Substitutions in a minibinder directed at a SnoaL-like domain

The surface covered by the starting binder combined the end of a target helix, the proline-containing loop that follows it, and neighbouring patches bearing aromatic and charged side chains. It belongs to a SnoaL-like domain-containing protein from Actinomycetes, and the binder was a helical miniprotein of 94 residues. All structures and binding outcomes described here were predicted computationally, and none was measured in an experiment.

Target sequence: MSDTRAADVAAIRAVLAESYRAWEAGDATAMVADYTEDATAILPGSLRDGREAVRASMDLAFAGPLKSTSTWNRTLGIRFLGRDAALVVNESGILFGGASEVPDAHKVYATWVLEKRDGRWLIAAYHNSPMHLPTA

Starting binder sequence: SNLEDYALTDEEEKLNEKEILKQMRKYADEYFSGKIKDPEEKLKVLFKYVSFYMLFLRKVHEDKQAGDPDAGKVNKEEKKLLDKAWELLLRHGF

Structure prediction before any mutation:
Amino acid sequence: MSDTRAADVAAIRAVLAESYRAWEAGDATAMVADYTEDATAILPGSLRDGREAVRASMDLAFAGPLKSTSTWNRTLGIRFLGRDAALVVNESGILFGGASEVPDAHKVYATWVLEKRDGRWLIAAYHNSPMHLPTA
Amino acid sequence: SNLEDYALTDEEEKLNEKEILKQMRKYADEYFSGKIKDPEEKLKVLFKYVSFYMLFLRKVHEDKQAGDPDAGKVNKEEKKLLDKAWELLLRHGF
Repeated sequence: MSDTRAADVAAIRAVLAESYRAWEAGDATAMVADYTEDATAILPGSLRDGREAVRASMDLAFAGPLKSTSTWNRTLGIRFLGRDAALVVNESGILFGGASEVPDAHKVYATWVLEKRDGRWLIAAYHNSPMHLPTA
Repeated sequence: SNLEDYALTDEEEKLNEKEILKQMRKYADEYFSGKIKDPEEKLKVLFKYVSFYMLFLRKVHEDKQAGDPDAGKVNKEEKKLLDKAWELLLRHGF
């Protein structure tokens, strides 16, 4: 991997890691700090259209069902789409306080799309899908 | 509306596993009743239901760590309640 590509991978990982740390802190503003203004987040049955929509939704969630949670994340791959765009695929899940692992039934696959603007990697899109379908 | 309206109260956070399941039944019945017309009020009820689900998972973890042999045990109706809460969590972006 070239030195330039290695630096980009490190920067991308750092952007995502900071978002995970902000989740644990319950800080919705910090969580989206590296999102583009027009970023989207798509989850089952939900479209959050824009950085502010993501921030507002997470702020409510951190006051309610996501209070005192953290995330578990494992990167499956980082793929570059030219020099200034990247696609990250993760396994992810939500950890309640004190838990060290996420049950497989609660895991999702997540795709992050990032773009490099003025030397800075920013989150342009997030999309997840349950790894296992809920029982009907 | 205030963010506090979407959160569990400090008293609610202290409930044990069986008390939490009773709260989940209450809010599930309200949510699925078809009687709530105000979208914001429906969202508050949904957030209570899912918040109690997340609290239940935390309490089960804590009770298992404390060595309670009955931690996490539920009957068939309680399991349905938990499964539906998880489905709603997935579908509403948590």

Each round introduced substitutions into the template, meaning the best binder so far, and compared the variant with it.

In round 1, the predicted grip of the L3H/R91W variant on the target loosened. Binder Leu3, in the first helix, had rested against target Leu60 and Ala63. Histidine kept those contacts and added a hydrogen bond to target Asp59, while Trp91 leaned on target Pro44, which arginine had only grazed. The added contacts did not explain the decline, and the starting design remained the template.

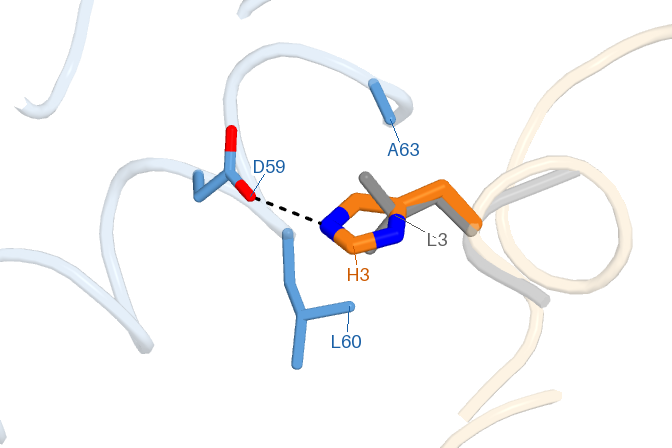
L3H beside target Asp59, Leu60 and Ala63, with the old side chain in gray, the new one in orange and target residues in blue. Only one of the repeated predictions is pictured each time, with dashes for its possible hydrogen bonds; only those that persist from model to model count as bonds in the text.

In round 2, with V50L applied, predicted binding was greatly enhanced. Binder position 50, in the fourth helix, lay against target Pro65 both before and after. Elsewhere, binder Leu89 now reached the same proline, and the terminal Phe94 met target Thr71 and Ser92. The longer leucine may have fitted the nonpolar proline ring better and adjusted how the binder was seated. V50L was carried forward.

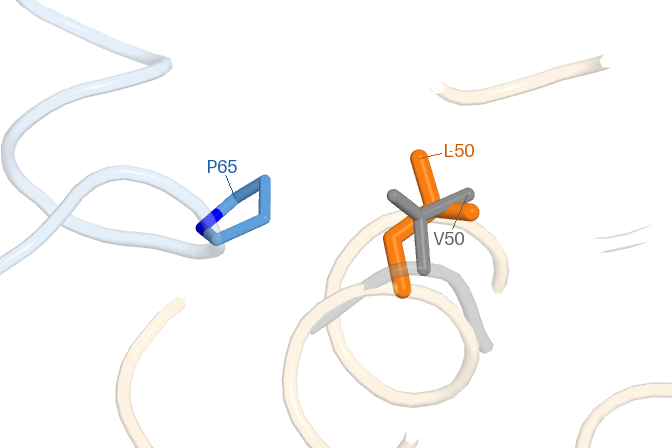
V50L beside target Pro65.

In round 3, L50H and H61F, when placed in the template, shifted predicted binding very unfavorably. Binder Leu50 had covered target Pro65, while binder His61 had touched target Phe96 and hydrogen-bonded to the backbone of Gly98. The variant could not be placed reliably and was discarded. Either added polarity beside the proline or a ring unable to make that hydrogen bond could have been responsible.

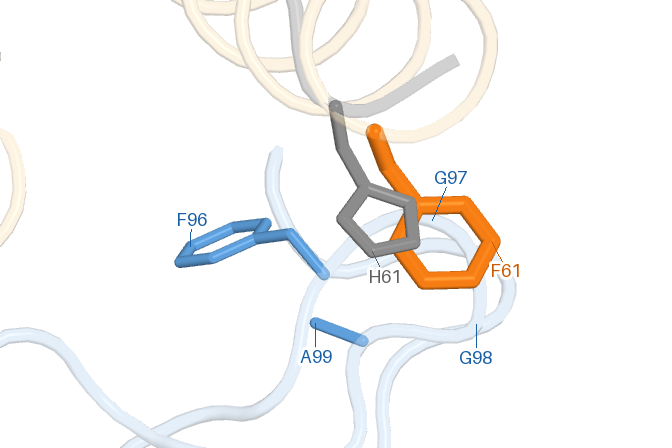
H61F beside target Phe96, Gly97, Gly98 and Ala99.

In round 4, the modelled grip of the L43F/R91E variant loosened sharply. Binder Leu43 had only brushed target Leu60, and binder Arg91 lay at the fringe of target Pro44 and Arg48. No dependable bound arrangement emerged, and such light original contacts did not explain why the added bulk and reversed charge together cost so much. Neither substitution was kept.

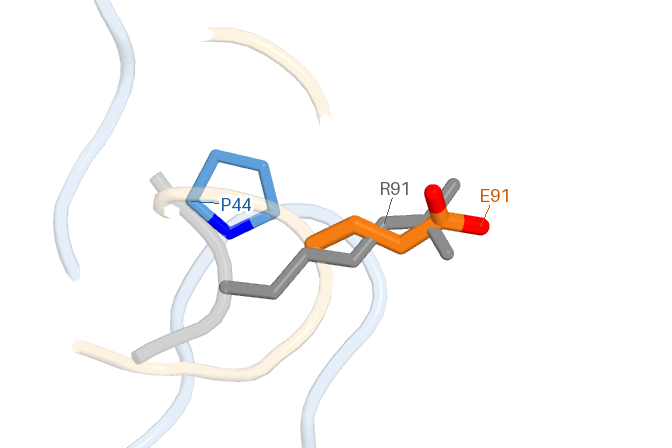
R91E beside target Pro44.

In round 5, with A7Q and L50P applied, predicted binding was greatly reduced. Binder Ala7, in a loop, had scarcely reached target Ala63, whereas Leu50 had sat directly on target Pro65. The variant's placement was uncertain, and it was dropped. Proline may have distorted the helix at this contact, although its effect was not separated from that of glutamine.

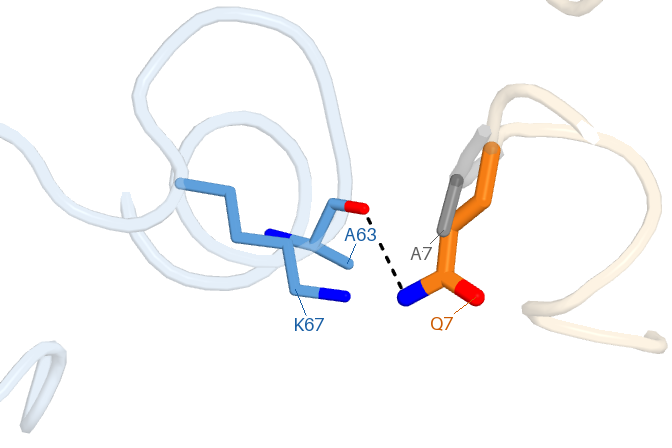
A7Q beside target Ala63 and Lys67.

In round 6, L3K and E87D left predicted binding about where it was. Binder Lys3 retained leucine's contact with target Ala63 and formed a salt bridge with Asp59. The shorter Asp87 largely withdrew from target Pro134, however, and binder Leu89 and Phe94 lost contacts, including a backbone hydrogen bond to target Tyr126. Gains and losses may have cancelled, and the template was unchanged.

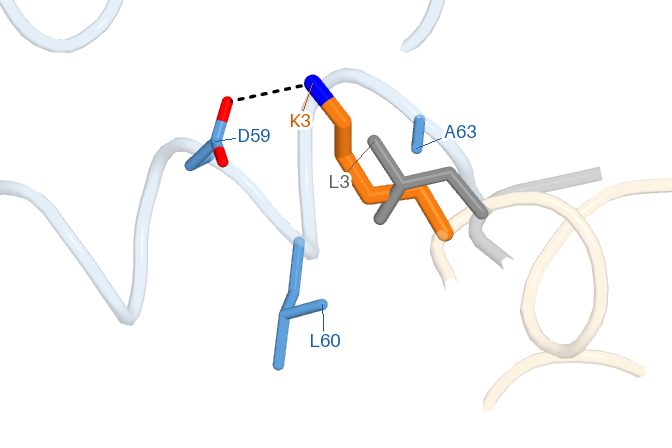
L3K beside target Asp59, Leu60 and Ala63.

In round 7, the computed grip of the L90E/F94Y variant loosened. Binder Glu90 still met target Pro44, but brought a charge to a nonpolar contact. Binder Tyr94 touched target Trp23, Ile94 and Tyr126, without the wider packing of phenylalanine or its backbone hydrogen bonds to target Tyr126 and Asn128. The bond from binder Gly93 to target Arg48 also disappeared. Greater polarity may have unsettled this end of the binder, and the pair was set aside.

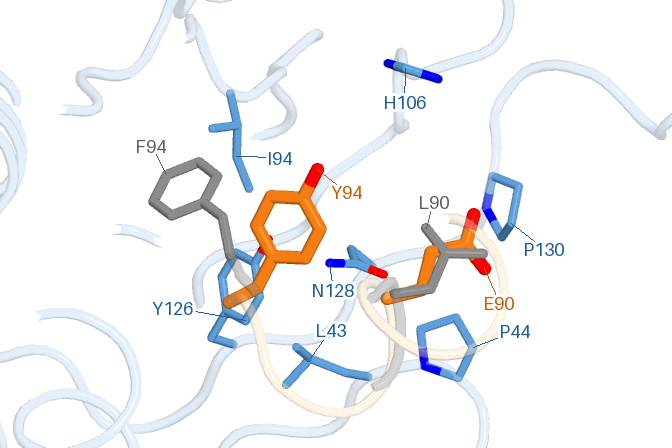
F94Y and L90E among target residues including Pro44, Ile94, Tyr126 and Asn128.

In round 8, with G93L and F94M applied, predicted binding was enhanced. Binder Gly93 had offered a backbone hydrogen bond to target Arg48, whereas leucine laid a side chain against target Pro65 and Leu66. Binder Met94 gave up much of phenylalanine's packing but nestled against target Ile94 and Val108, preserving the backbone bonds to Tyr126 and Asn128. The new hydrophobic cover plausibly helped, though neither substitution was tested alone. Both entered the template.

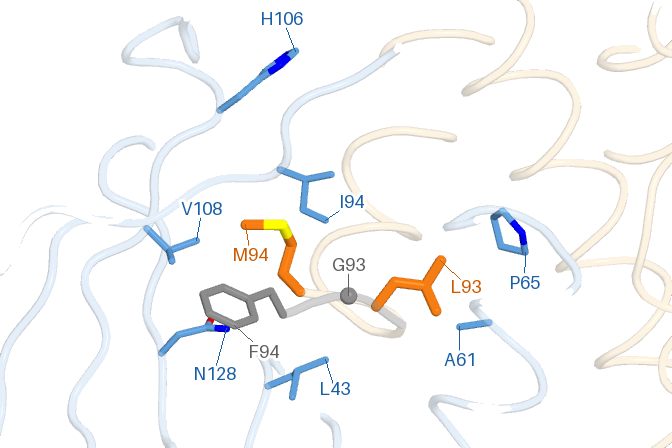
F94M and G93L among target residues including Pro65, Ile94, Val108 and Asn128.

In round 9, D83E and L90P, when placed in the template, shifted computed binding very unfavorably. Binder position 83 lost its faint contact with target Thr135. Binder Leu90 had lain against target Pro130 and Pro134, but proline merely skimmed target Leu43 and Pro44, and binder Met94 lost its bond to target Asn128. Disruption of the fifth helix was a likely contributor, and the variant was discarded.

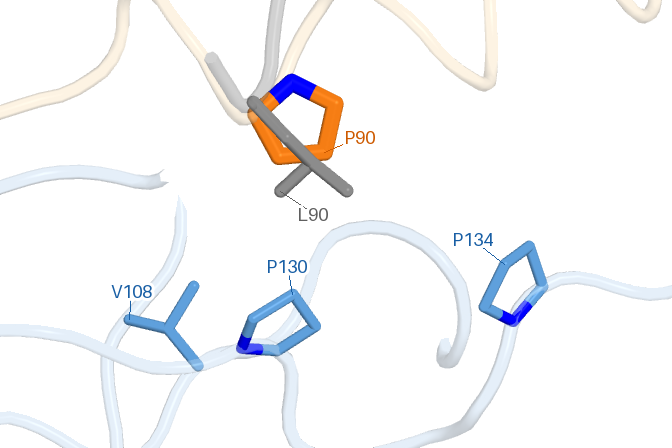
L90P beside target Val108, Pro130 and Pro134.

In round 10, the predicted grip of the L3K/L89V variant tightened. Binder Lys3 again added a salt bridge to target Asp59 while staying against Ala63, and Val89, like the leucine before it, hardly reached target Ile94. Charge pairing was the visible gain, but L3K had brought no net benefit alongside E87D in an earlier template, so it could not take sole credit. Both substitutions were retained.

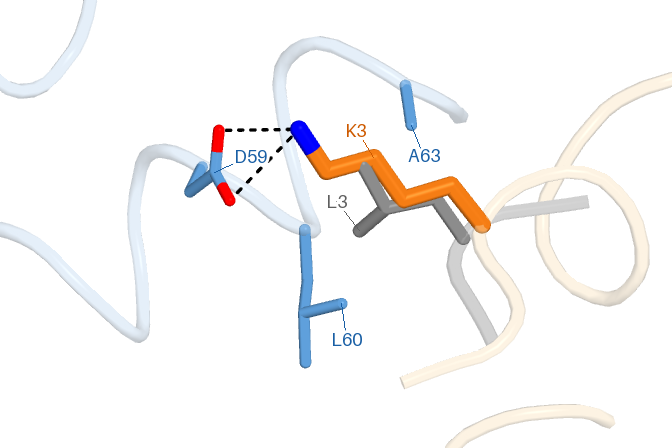
L3K with target Asp59, Leu60 and Ala63.

In round 11, with F47Y and L57P applied, modelled binding was enhanced. Both binder positions kept their partners, Tyr47 against target Leu60, Ala61 and Pro65, and Pro57 against target Phe96. The gains lay elsewhere: binder Glu13 formed a salt bridge with target Lys67, binder Tyr53 met target Phe96, and the backbones of binder Met54 and target Gly97 became hydrogen-bonded. Proline may have reshaped the fourth helix to suit that loop, although tyrosine could also have contributed. The pair was carried forward.

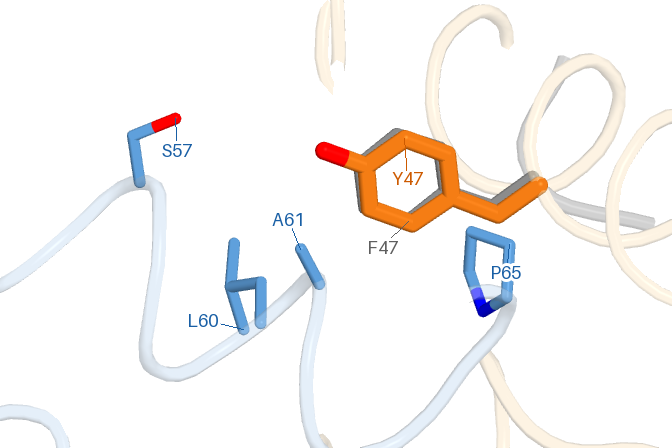
F47Y beside target Ser57, Leu60, Ala61 and Pro65.

In round 12, H92M shifted predicted binding unfavorably. Binder position 92 kept its backbone hydrogen bond to target Arg48, but the distant binder residues Met54 and Arg58 lost theirs to target Gly97. Local contacts did not explain the result, which may have reflected a change in overall seating. His92 stayed in the template.

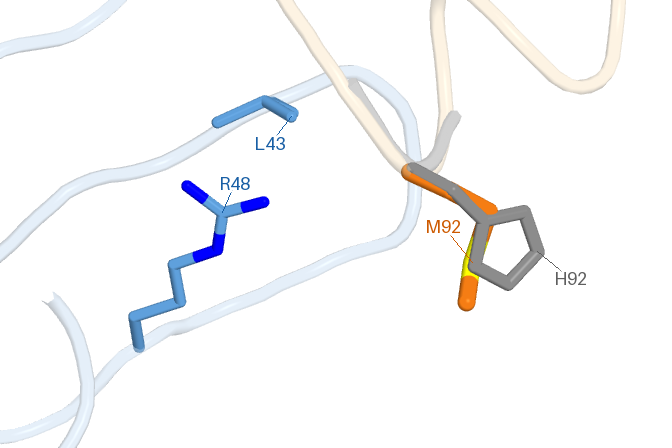
H92M beside target Leu43 and Arg48.

In round 13, the expected grip of the S51T/L93Y variant loosened greatly. Binder Ser51 had lightly touched target Gly64 and Pro65, and Leu93 had fitted against target Pro65 and Leu66. Larger side chains may have crowded this loop, but no trustworthy complex was obtained to check that reading. The template was retained.

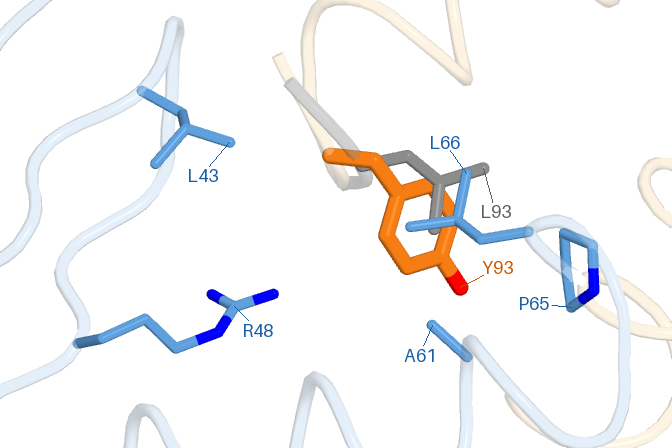
L93Y among target Leu43, Arg48, Ala61, Pro65 and Leu66.

In round 14, with K3W and L93F applied, computed binding was much reduced. Binder Trp3 stayed against target Ala63 but could not replace lysine's salt bridge to Asp59. Binder Phe93 kept leucine's partners and also reached target Ala61. The lost charge pair, an awkward fit of the rigid ring, or both may have outweighed that extra contact. Neither substitution was adopted.

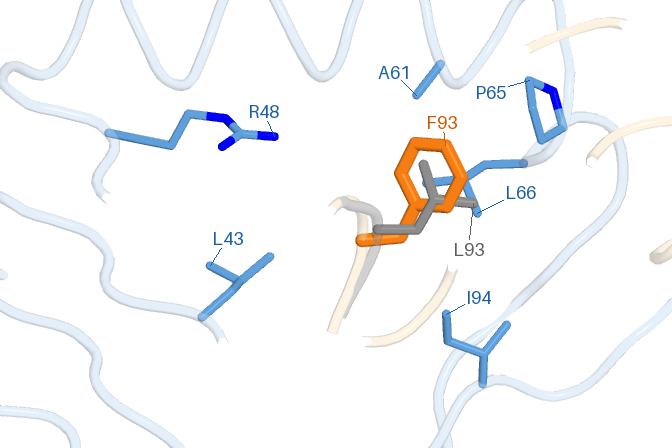
L93F among target residues including Ala61, Pro65 and Leu66.

In round 15, Y53R and L93R, when placed in the template, shifted modelled binding very unfavorably. Binder position 53 let go of target Phe96, and Arg93 left target Pro65 and Leu66 for Ile94 and a backbone bond to Asn128. The binder moved on the surface and lost its backbone bonds to target Gly97. Charged side chains probably suited these nonpolar patches poorly, and the variant was dropped.

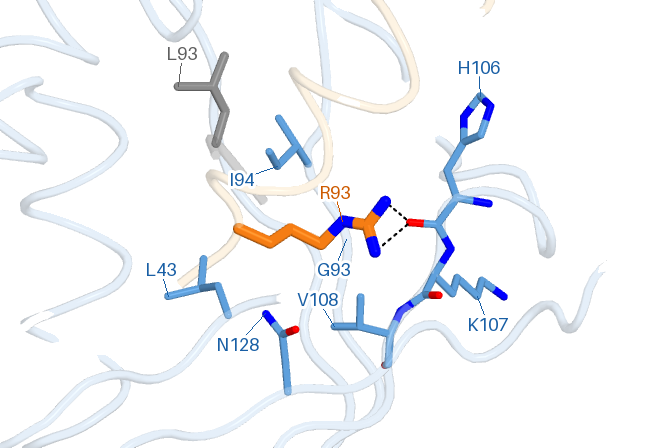
L93R near target Ile94, His106, Val108 and Asn128, with the old binder laid onto the new pose.

In round 16, the predicted grip of the Y6R/L50F variant loosened sharply. Binder positions 6 and 50 still met target Leu60 and Pro65, respectively, but the contacts gained in round 11 were lost. A charge beside the leucine or excess bulk over the proline may have disturbed the fit. The template was unchanged.

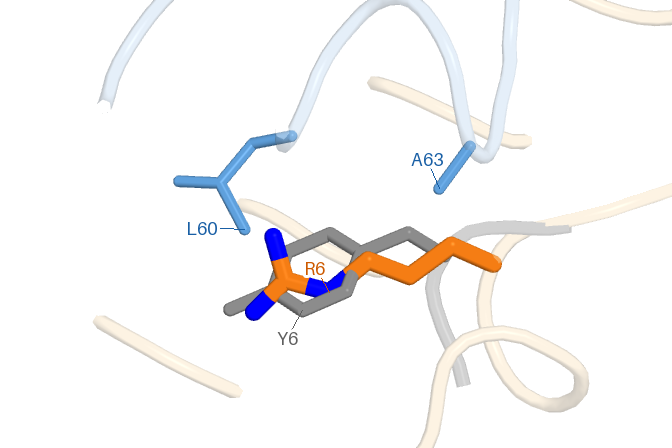
Y6R beside target Leu60 and Ala63.

In round 17, with Y6A applied, predicted binding was greatly reduced. Binder Tyr6 had pressed against target Leu60, whereas alanine only grazed it and target Ala63 and Gly64. Binder Tyr53 also parted from target Phe96, and the backbone bonds to target Gly97 disappeared. This isolated change suggested that the aromatic ring both covered the leucine and supported the wider interface. Tyr6 was kept.

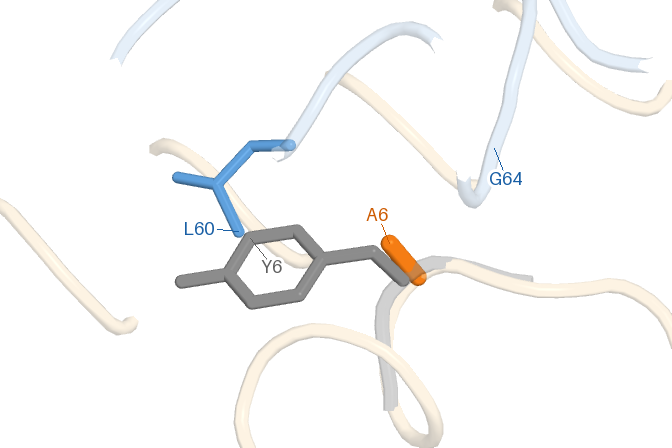
Y6A beside target Leu60 and Gly64.

In round 18, Y53E and L93V shifted computed binding very unfavorably. Binder Glu53, like arginine earlier, failed to hold target Phe96, and the backbone bonds to target Gly97 were again lost. The shorter Val93 touched target Ala61 and Leu66 but no longer covered Pro65. Either loss of nonpolar packing could have mattered, and the pair was discarded.

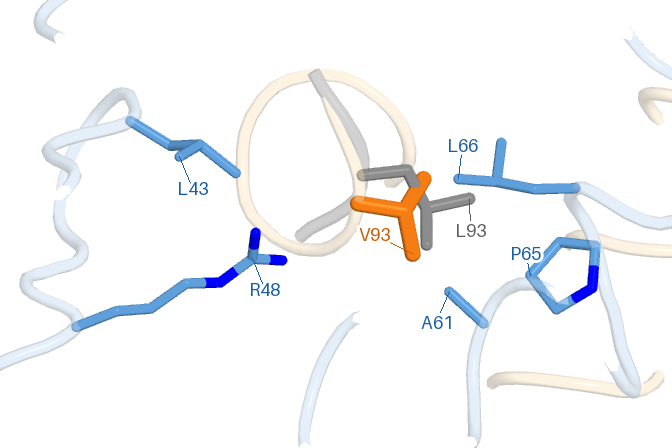
L93V among target Leu43, Arg48, Ala61, Pro65 and Leu66.

The best design overall was the template from round 11, carrying L3K, F47Y, V50L, L57P, L89V, G93L and F94M. It was predicted to bind far better than the starting design, and its interface was modelled with confidence.

Final binder sequence: SNKEDYALTDEEEKLNEKEILKQMRKYADEYFSGKIKDPEEKLKVLYKYLSFYMLFPRKVHEDKQAGDPDAGKVNKEEKKLLDKAWELVLRHLM

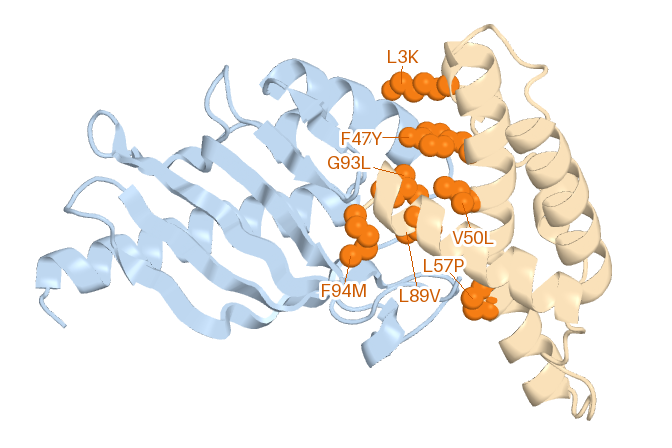
The whole final complex, with the target in pale blue, the binder in pale orange and side chains that differ from the start as orange spheres.

Taken together, the predictions favored close nonpolar cover of target Leu60, Pro65 and Leu66, supplied by aromatic residues at binder positions 6 and 47 and leucines at 50 and 93. Single substitutions supported Tyr6 and Leu50 directly, as well as histidine over methionine at 92, while the other preferences rested on paired changes or modelled contacts. Around target Phe96 and Gly97, the favored binder offered Tyr53, Met54 and Pro57 for packing, with backbone hydrogen bonds from positions 54 and 58. Near its end, the hydrophobic Trp86, Leu90 and Met94 covered target His106, Pro130, Pro134, Ile94 and Val108, and binder Lys3 and Glu13 complemented the charges of target Asp59 and Lys67. The predictions disfavored variants with alanine or arginine at binder position 6, a charge at 53 or 90, proline at 50 or 90, histidine or phenylalanine at 50, or an aromatic residue, arginine or valine at 93.